The starting design is a nanobody modelled against glutathione-specific gamma-glutamylcyclotransferase from Alphaproteobacteria. All structures and outcomes here are computed predictions, plausible but never checked by measurement.

Target sequence: MTRKYDLALEPDLPPVDYPLPELPEKEDLWIFGYGSLMWRPGFDHLGIEDAQLYGYHRAFCVTSVVHRGTRENPGLVLGLDRGGSCRGKGILCPSDIREPVIDYLYRREMVTSVYRPKMVRIRLLESGAMASALTFVANPGHEQYCGKPSLEEAARIIARAHGRGGPNVEYLKSTLEHLDEFGIADGPLHRIMELIENGI

Starting nanobody: EVQLVESGGGLVQPGGSLRLSCAASGFSLIDYYSSWVRQAPGKGLEWIGRILLFGSTRYNPSLKSLVTISRDNSKNTLYLQMNSLRAEDTATYYCATLELDAKVILGVYWGQGTTVTVSS

Computed backbone of the complex, before any changes:
């Protein structure tokens, strides 16, 4: 007999491969979101600001073989890949709830270890101030990390792949819709959609 | 019906080796992250290691030199090889599967466990 498992009902999942980085003590904590964390943070916070991350960019650098693809026809999903910069959101976590929020983010982001936690530098775009933030970057050592396919190769993969969560192209469309609502331009992602729409 | 059934437990002498099996039915292990977890009497769960979708393995650093996880896709079976067993390795051993893609949990299944006793 096996038991169905709801994340909210079980004790802590097995430990992740990557320990938490050293965090600032006893301070409010910035969390940087580049994807679904921006429109669905899932925790109480003191505010969300536009932010620029340096040293990483949003990319289709992770293969999907269940949710947005199959083993025979894999799809692609987002990660933060090394290089460049990324427009996203800084989400300010109050210091008094840091531990449960960090636990929640680990359960959300670290179960597969395809991402790893990292303290990064962000610019808060309203004030211009630099801050340190916790985020989750793609792990190049993970078997599902696929490097940097060309935009044309990414378009061909995304156009064809589908999995239990639906077509890979719907993942891209949903991402672009949310980015547009936030006024965030991402040229490479828009170029991928353009290639798909033009019949690659 | 989805099932995981562990086997291969029993009494073993200190210094011995043992291979545990976890036979899966109702789904294909190749599509799942699979883990071995143990629980010593009166203790909490301790993660042993994990085999990923493409066969890469990750281990609890404190157990890394003592254990090996493998998967035989043709038999739909997960294995845990344990060497140089000690009394402290006495526990109930569970396999668990996570139906995951990147960070989305689609399902979690646990076996019933198999008991290993290391004693002379």
């Amino acid at each position: 007999m096996t038991r169905k498992y709801d994340l909210a009902l079980e004790p802590d999942l097995p430990p992740v491969d990557y320990p938490l980085p050293e965090l600032p003590e006893k301070e409010d904590l910035w969390i940087f979101g580049y994807g679904s964390l921006m429109w669905r943070p899932g925790f109480d916070h003191l505010g969300i600001e536009d932010a620029q991350l340096y040293g990483y960019h949003r990319a289709f650098c992770v293969t999907s073989v269940v949710h947005r693809g199959t083993r025979e026809n894999p799809g692609l999903v987002l990660g933060l890949d090394r290089g460049g910069s990324c427009r996203g959101k800084g989400i300010l976590c109050p210091s008094d709830i840091r531990e449960p929020v960090i636990d929640y983010l680990y359960r959300r982001e670290m179960v597969t270890s395809v991402y790893r936690p990292k303290m990064v530098r962000i610019r808060l775009l309203e004030s211009g101030a630099m801050a340190s933030a916790l985020t989750f970057v793609a792990n190049p050592g993970h078997e599902q990390y696929c490097g940097k396919p060309s935009l044309e190769e990414a378009a061909r993969i995304i156009a064809r792949a589908h999995g239990r969560g639906g077509p890979n192209v719907e993942y891209l469309k949903s991402t672009l819709e949310h980015l547009d609502e936030f006024g965030i331009a991402d040229g490479p992602l828009h170029r991928i959609m353009e290639l798909i729409e033009n019949g690659i | 019906e989805v099932q995981l059934v562990e086997s291969g437990g029993g009494l073993v002498q200190p210094g011995g080796s043992l291979r545990l099996s976890c036979a899966a039915s109702g789904f294909s292990l190749i599509d799942y992250y699979s883990s071995w977890v143990r629980q010593a009497p009166g203790k909490g769960l301790e993660w042993i290691g994990r085999i990923l979708l493409f066969g890469s393995t990750r281990y609890n650093p404190s157990l890394k030199s003592l254990v090996t996880i493998s998967r035989d896709n043709s038999k739909n079976t997960l294995y845990l090889q344990m060497n140089s067993l000690r009394a402290e390795d006495t526990a109930t051993y569970y396999c668990a599967t996570l139906e995951l893609d990147a960070k989305v949990i689609l399902g979690v299944y646990w076996g019933q466990g198999t008991t290993v006793t290391v004693s002379s």

Residues are numbered sequentially along each chain, not by an antibody scheme. The binder's CDR1 meets target R71, and CDR2 gathers around target E143. CDR3 reaches across target S64 to H67, E109 to Y115, and R164. Each mutant is made from and compared with the reference, the best design so far.

Q: Binder F54, in CDR2, rests against target V65, R71, E143 and Q144. Would the F54K mutant be predicted to bind more weakly than the reference, or more strongly?

A: More weakly, most likely. The mutant has no reliable pose, but a flexible, charged lysine probably replaces the nonpolar ring poorly, especially beside positive target R71.

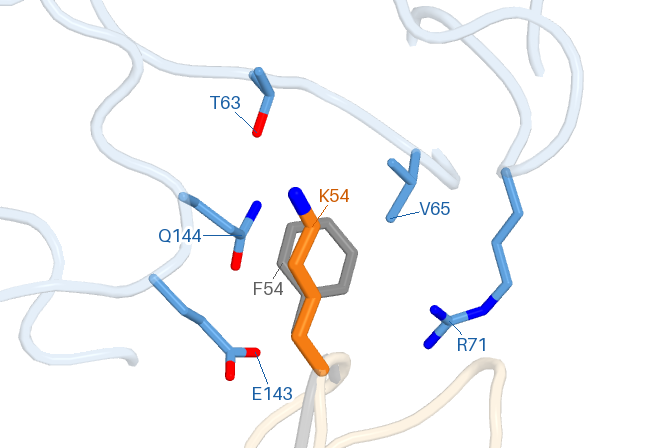
F54K, laid onto the earlier pose near target V65, R71, E143 and Q144, with the old side chain gray, the new one orange and target residues blue. Throughout, dashed lines are the polar contacts of just the one model drawn; some don't hold up in repeat predictions, and the text doesn't count them.

Q: Binder V108, in CDR3, touches target Y5. Is predicted binding preserved, improved or reduced following V108R?

A: Improved. The arginine forms a salt bridge with target D12, suggesting that positive charge suits this acidic stretch. Binder E99 also gains contact with target V66, while binder Y109 leaves target T2. This mutant becomes the reference.

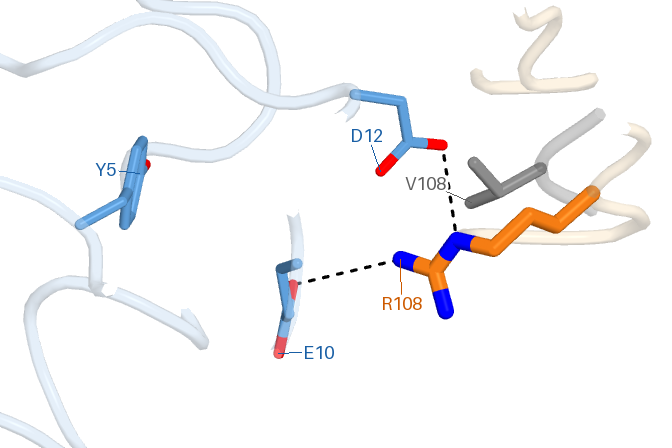
V108R with target Y5, E10 and D12.

Q: Binder Y33 touches target T112 and hydrogen-bonds to Q144. Binder G55 bonds through its backbone to target E143, and binder L106 lies against target V66, H67 and R164. Is a mutant with Y33R, G55R and L106I expected to bind more tightly?

A: No, far less tightly, and no dependable pose emerges. Losing the tyrosine ring or crowding the glycine position could be responsible, but the substitutions cannot be judged separately.

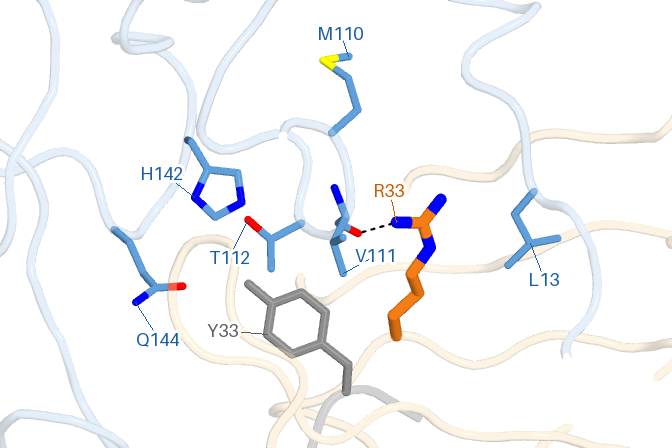
Y33R with target V111, T112, H142 and Q144.

Q: Binder D31, in CDR1, forms a salt bridge with target R71. How does the D31R mutant fare against the reference?

A: It fares far worse in the model, and its placement is uncertain. Reversing the charge probably turns attraction into repulsion.

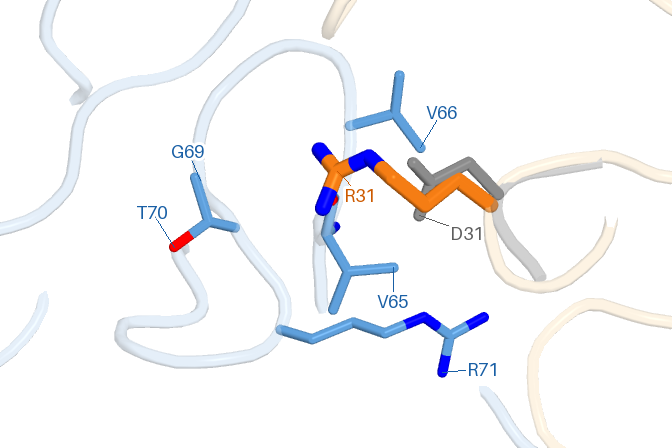
D31R, laid onto the earlier pose near target V65, V66 and R71.

Q: Binder I30, in CDR1, leans on target R71 and hydrogen-bonds to it through the backbone. Would I30F weaken or strengthen predicted binding?

A: Weaken it greatly, most likely. There is no trustworthy pose to inspect, though the larger ring may not fit beside target R71.

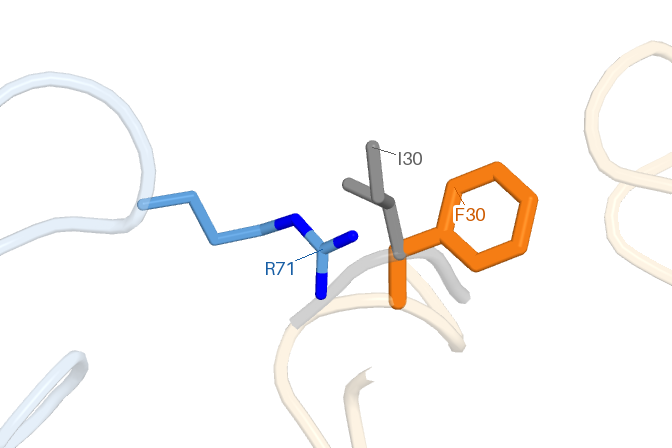
I30F beside target R71.

Q: Binder E99, in CDR3, touches target V66 and forms a salt bridge with target R164. Is modelled binding preserved, improved or reduced following E99Q?

A: Reduced. Glutamine keeps both neighbours but offers R164 a hydrogen bond in place of the salt bridge, so the charge appears to matter. The bridge from binder D31 to target R71 also disappears.

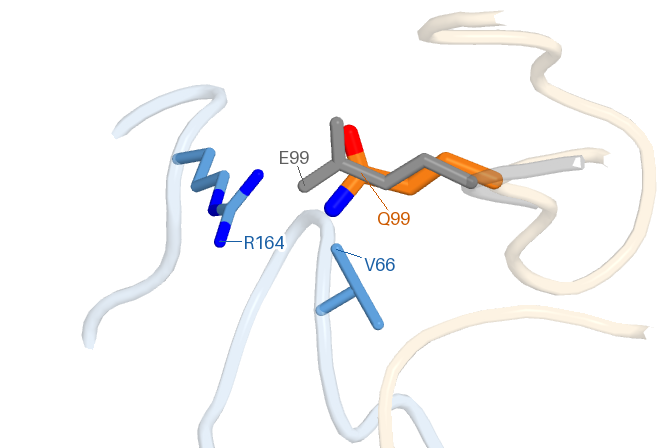
E99Q with target V66 and R164.

Q: Binder L100, in CDR3, sits against target V111 and T112. Is the L100V mutant predicted to bind more tightly than the reference?

A: Yes, more tightly. Valine stays against target T112, and binder Y33, W47 and A102 gain contacts with target H142, D12 and Y115, respectively. The shorter side chain may let the surrounding interface settle. L100V is carried forward.

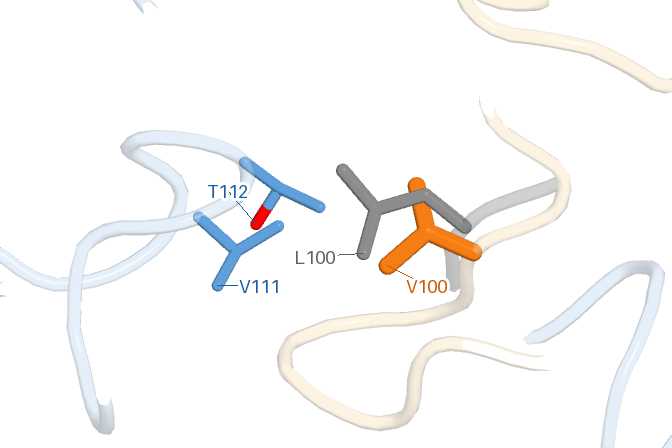
L100V with target V111 and T112.

Q: Binder L52, in CDR2, rests on target H142 and E143. How does the L52G mutant fare?

A: It is predicted to fare worse. Glycine makes no lasting target contact, and despite some packing gained elsewhere, binder Y33 and L53 lose hydrogen bonds to target Q144 and E143. Leucine's nonpolar shape probably helps seat the loop.

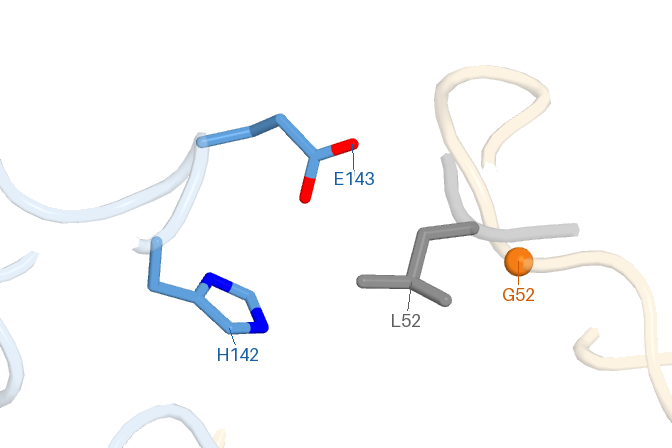
L52G with target H142 and E143.

Q: In CDR3, binder D101 hydrogen-bonds to target S64, Q144 and the backbone of V65 to H67. Binder A102 contacts target T112 and Y115, while binder L106 only grazes target V66, H67 and R164. Would D101E, A102E and L106Y together make predicted binding weaker or stronger?

A: Stronger, most likely. Binder E101 keeps the hydrogen bonds and adds packing against target V65. Binder E102 touches target V77 and hydrogen-bonds to Y115. Binder Y106 settles against target V66, H67 and R164, bonding to H67 and the G165 backbone. The larger side chains seem to reach additional polar partners, though this mutant cannot apportion the credit. All three enter the reference.

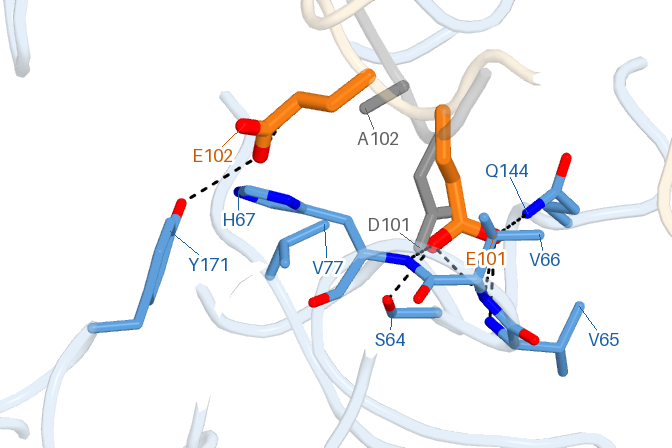
D101E and A102E with target S64 to H67, V77, Q144 and Y171.

Q: Binder E101 now bonds to target S64, Q144 and the backbone of V65 to H67. Is predicted binding preserved, improved or reduced following E101M?

A: Sharply reduced. The binder shifts, leaving methionine against target H67 and R164. A nonpolar side chain presumably cannot replace a carboxylate that accepts hydrogen bonds from the target loop.

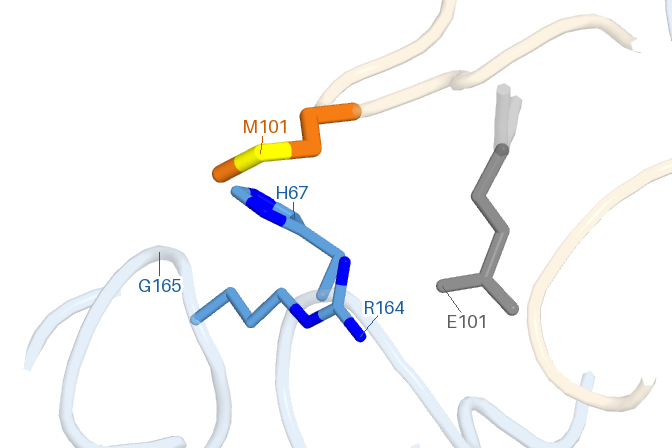
E101M near target H67, R164 and G165, with the old binder laid onto the new pose.

Q: Binder Y33 contacts target T112 and Q144, and the backbone of binder L53 bonds to target R71 and E143. Binder Y106 engages target V66, H67, R164 and G165. Is a mutant with Y33S, L53Q and Y106Q expected to bind more tightly?

A: No, far less tightly. The model cannot place it with confidence. Removing two aromatic rings plausibly costs much packing, but no single substitution can be blamed.

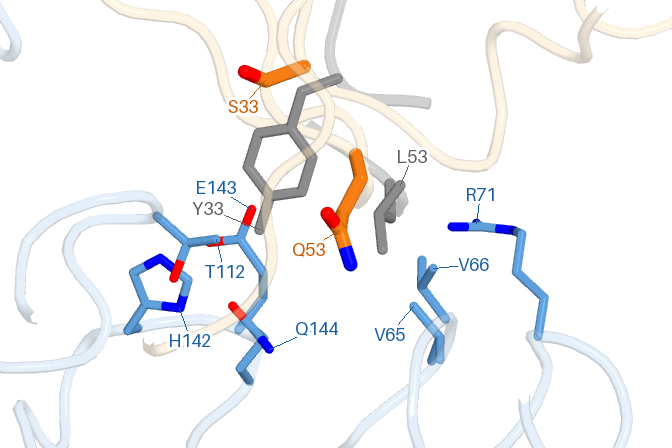
L53Q and Y33S with target R71, T112, E143 and Q144.

Q: Binder F54 lies against target V65, E143 and Q144, with a backbone hydrogen bond to E143. How does the F54Y mutant fare?

A: It fares far worse in the prediction. Tyrosine keeps the same contacts, so these do not explain the result. Farther away, binder S35, L45 and W47 lose contacts with target P11 and D12, while new ones form at target V16 and D17. The site may prefer a wholly nonpolar ring.

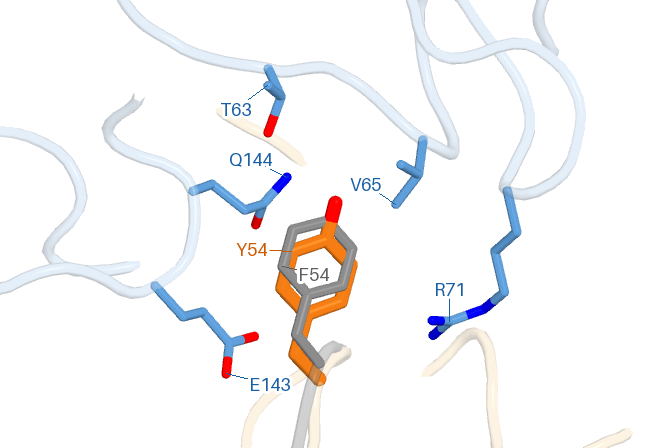
F54Y with target T63, V65, R71, E143 and Q144.

Q: Binder R108 touches target E10 and forms a salt bridge with D12. Would the R108K mutant be expected to bind more weakly or more strongly?

A: More weakly, most likely. Lysine finds no stable partner, and neighbouring contacts with target P11 and D12 are lost. Charge alone seems insufficient without arginine's reach and broad hydrogen-bonding tip.

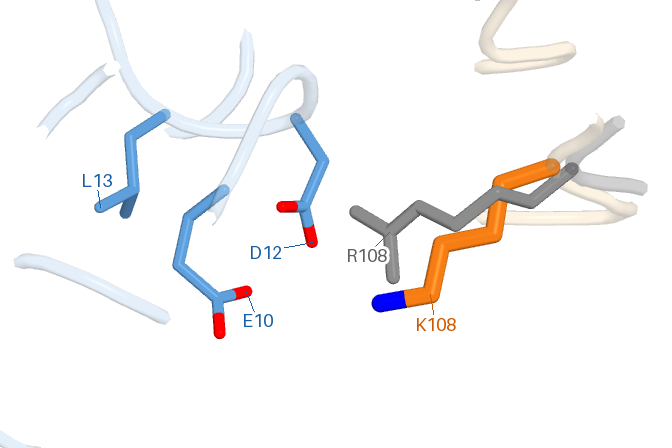
R108K with target E10, D12 and L13.

Q: Binder L52 touches target H142 and E143, binder E101 bonds to target S64 to H67 and Q144, and binder K103 pairs with target E109 and S36. Is predicted binding preserved, improved or reduced following L52Q, E101F and K103H?

A: Greatly reduced, and the binder moves. Its Q52 bonds to target T112 and S113, and its F101 rests on target H67 and R68. Its H103 hydrogen-bonds to target E109 without a salt bridge. Losing the carboxylate is a plausible contributor, given E101M, but the effects are entangled.

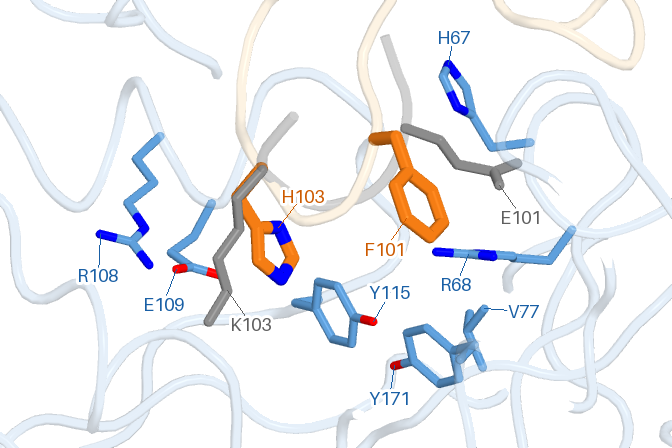
E101F and K103H near target H67, R68, E109 and Y115, with the old binder laid onto the new pose.

Q: Binder L52 lies against target H142 and E143. Is the L52H mutant predicted to bind more tightly than the reference?

A: No, much less tightly. Histidine only brushes target T112, H142 and E143, and the binder shifts, losing contacts along target P11 to L13. A flat, polar ring probably cannot reproduce leucine's fit.

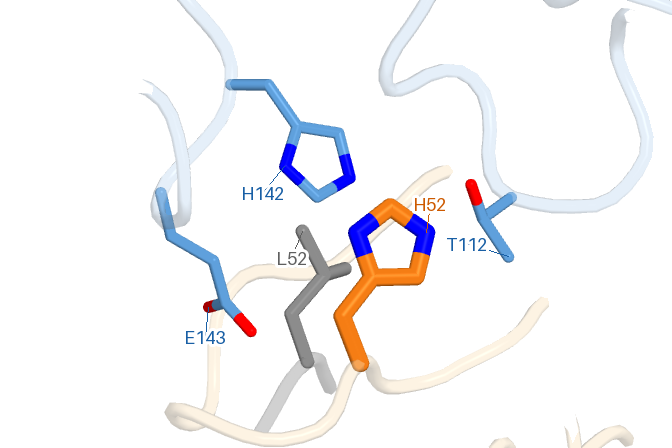
L52H with target T112, H142 and E143.

Q: Binder E101 hydrogen-bonds to target S64, Q144 and the backbone of V65 to H67. How does the E101D mutant fare?

A: About equally in the model, so the reference keeps E101. Aspartate makes the same hydrogen bonds, suggesting that the carboxylate matters more than chain length. The earlier joint gain therefore probably owes more to A102E, L106Y or both.

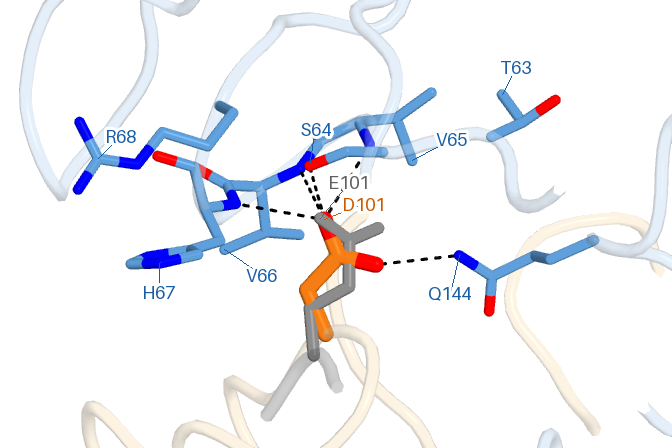
E101D with target S64 to H67 and Q144.

Q: Binder K103, in CDR3, forms a salt bridge with target E109 and a hydrogen bond with S36, but lies near the target's positive R108. Would K103G make predicted binding weaker or stronger?

A: Far weaker, most likely. Glycine merely skims target R108, and the pose changes, shedding contacts with target P11 and D12. Lysine's bonds apparently outweigh the nearby repulsion, and glycine may also loosen the loop.

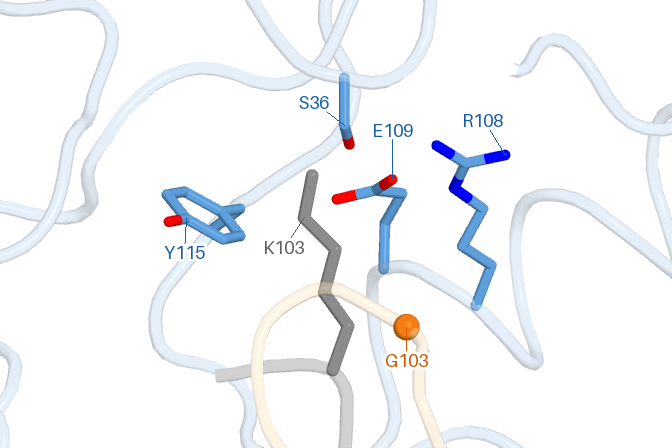
K103G with target S36, R108, E109 and Y115.

The best design overall carries L100V, D101E, A102E, L106Y and V108R. It is predicted to be far better than the starting design, and its interface is modelled with confidence.

Final sequence: EVQLVESGGGLVQPGGSLRLSCAASGFSLIDYYSSWVRQAPGKGLEWIGRILLFGSTRYNPSLKSLVTISRDNSKNTLYLQMNSLRAEDTATYYCATLEVEEKVIYGRYWGQGTTVTVSS

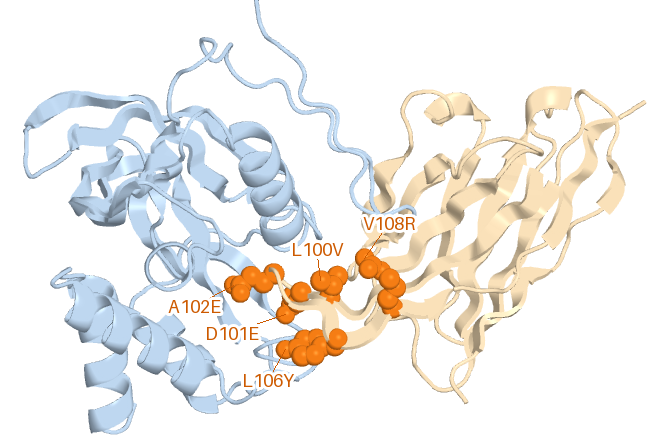
The whole final complex, with the target pale blue, the binder pale orange and side chains that differ from the start as orange spheres.

Against this target, the predictions favor a CDR3 with well-placed charges. They call for glutamate at binder position 99 facing target R164, and either acidic residue at 101 facing target S64 to H67. Lysine suits binder position 103 beside target E109, and arginine suits 108 beside target D12. A compact valine is preferred to leucine at 100, while glutamate at 102 and tyrosine at 106 are supported only in combination.

In the other loops, the predictions favor binder I30 and D31 against target R71, and nonpolar binder L52 and F54 against target H142 to Q144. Binder Y33, L53 and G55 also contact that patch, although none is varied alone. The changes to avoid are removing or reversing paired charges, shortening the binder's R108 to lysine, adding bulk at 30, stripping the side chain from 52, and putting polar groups at 52 or 54.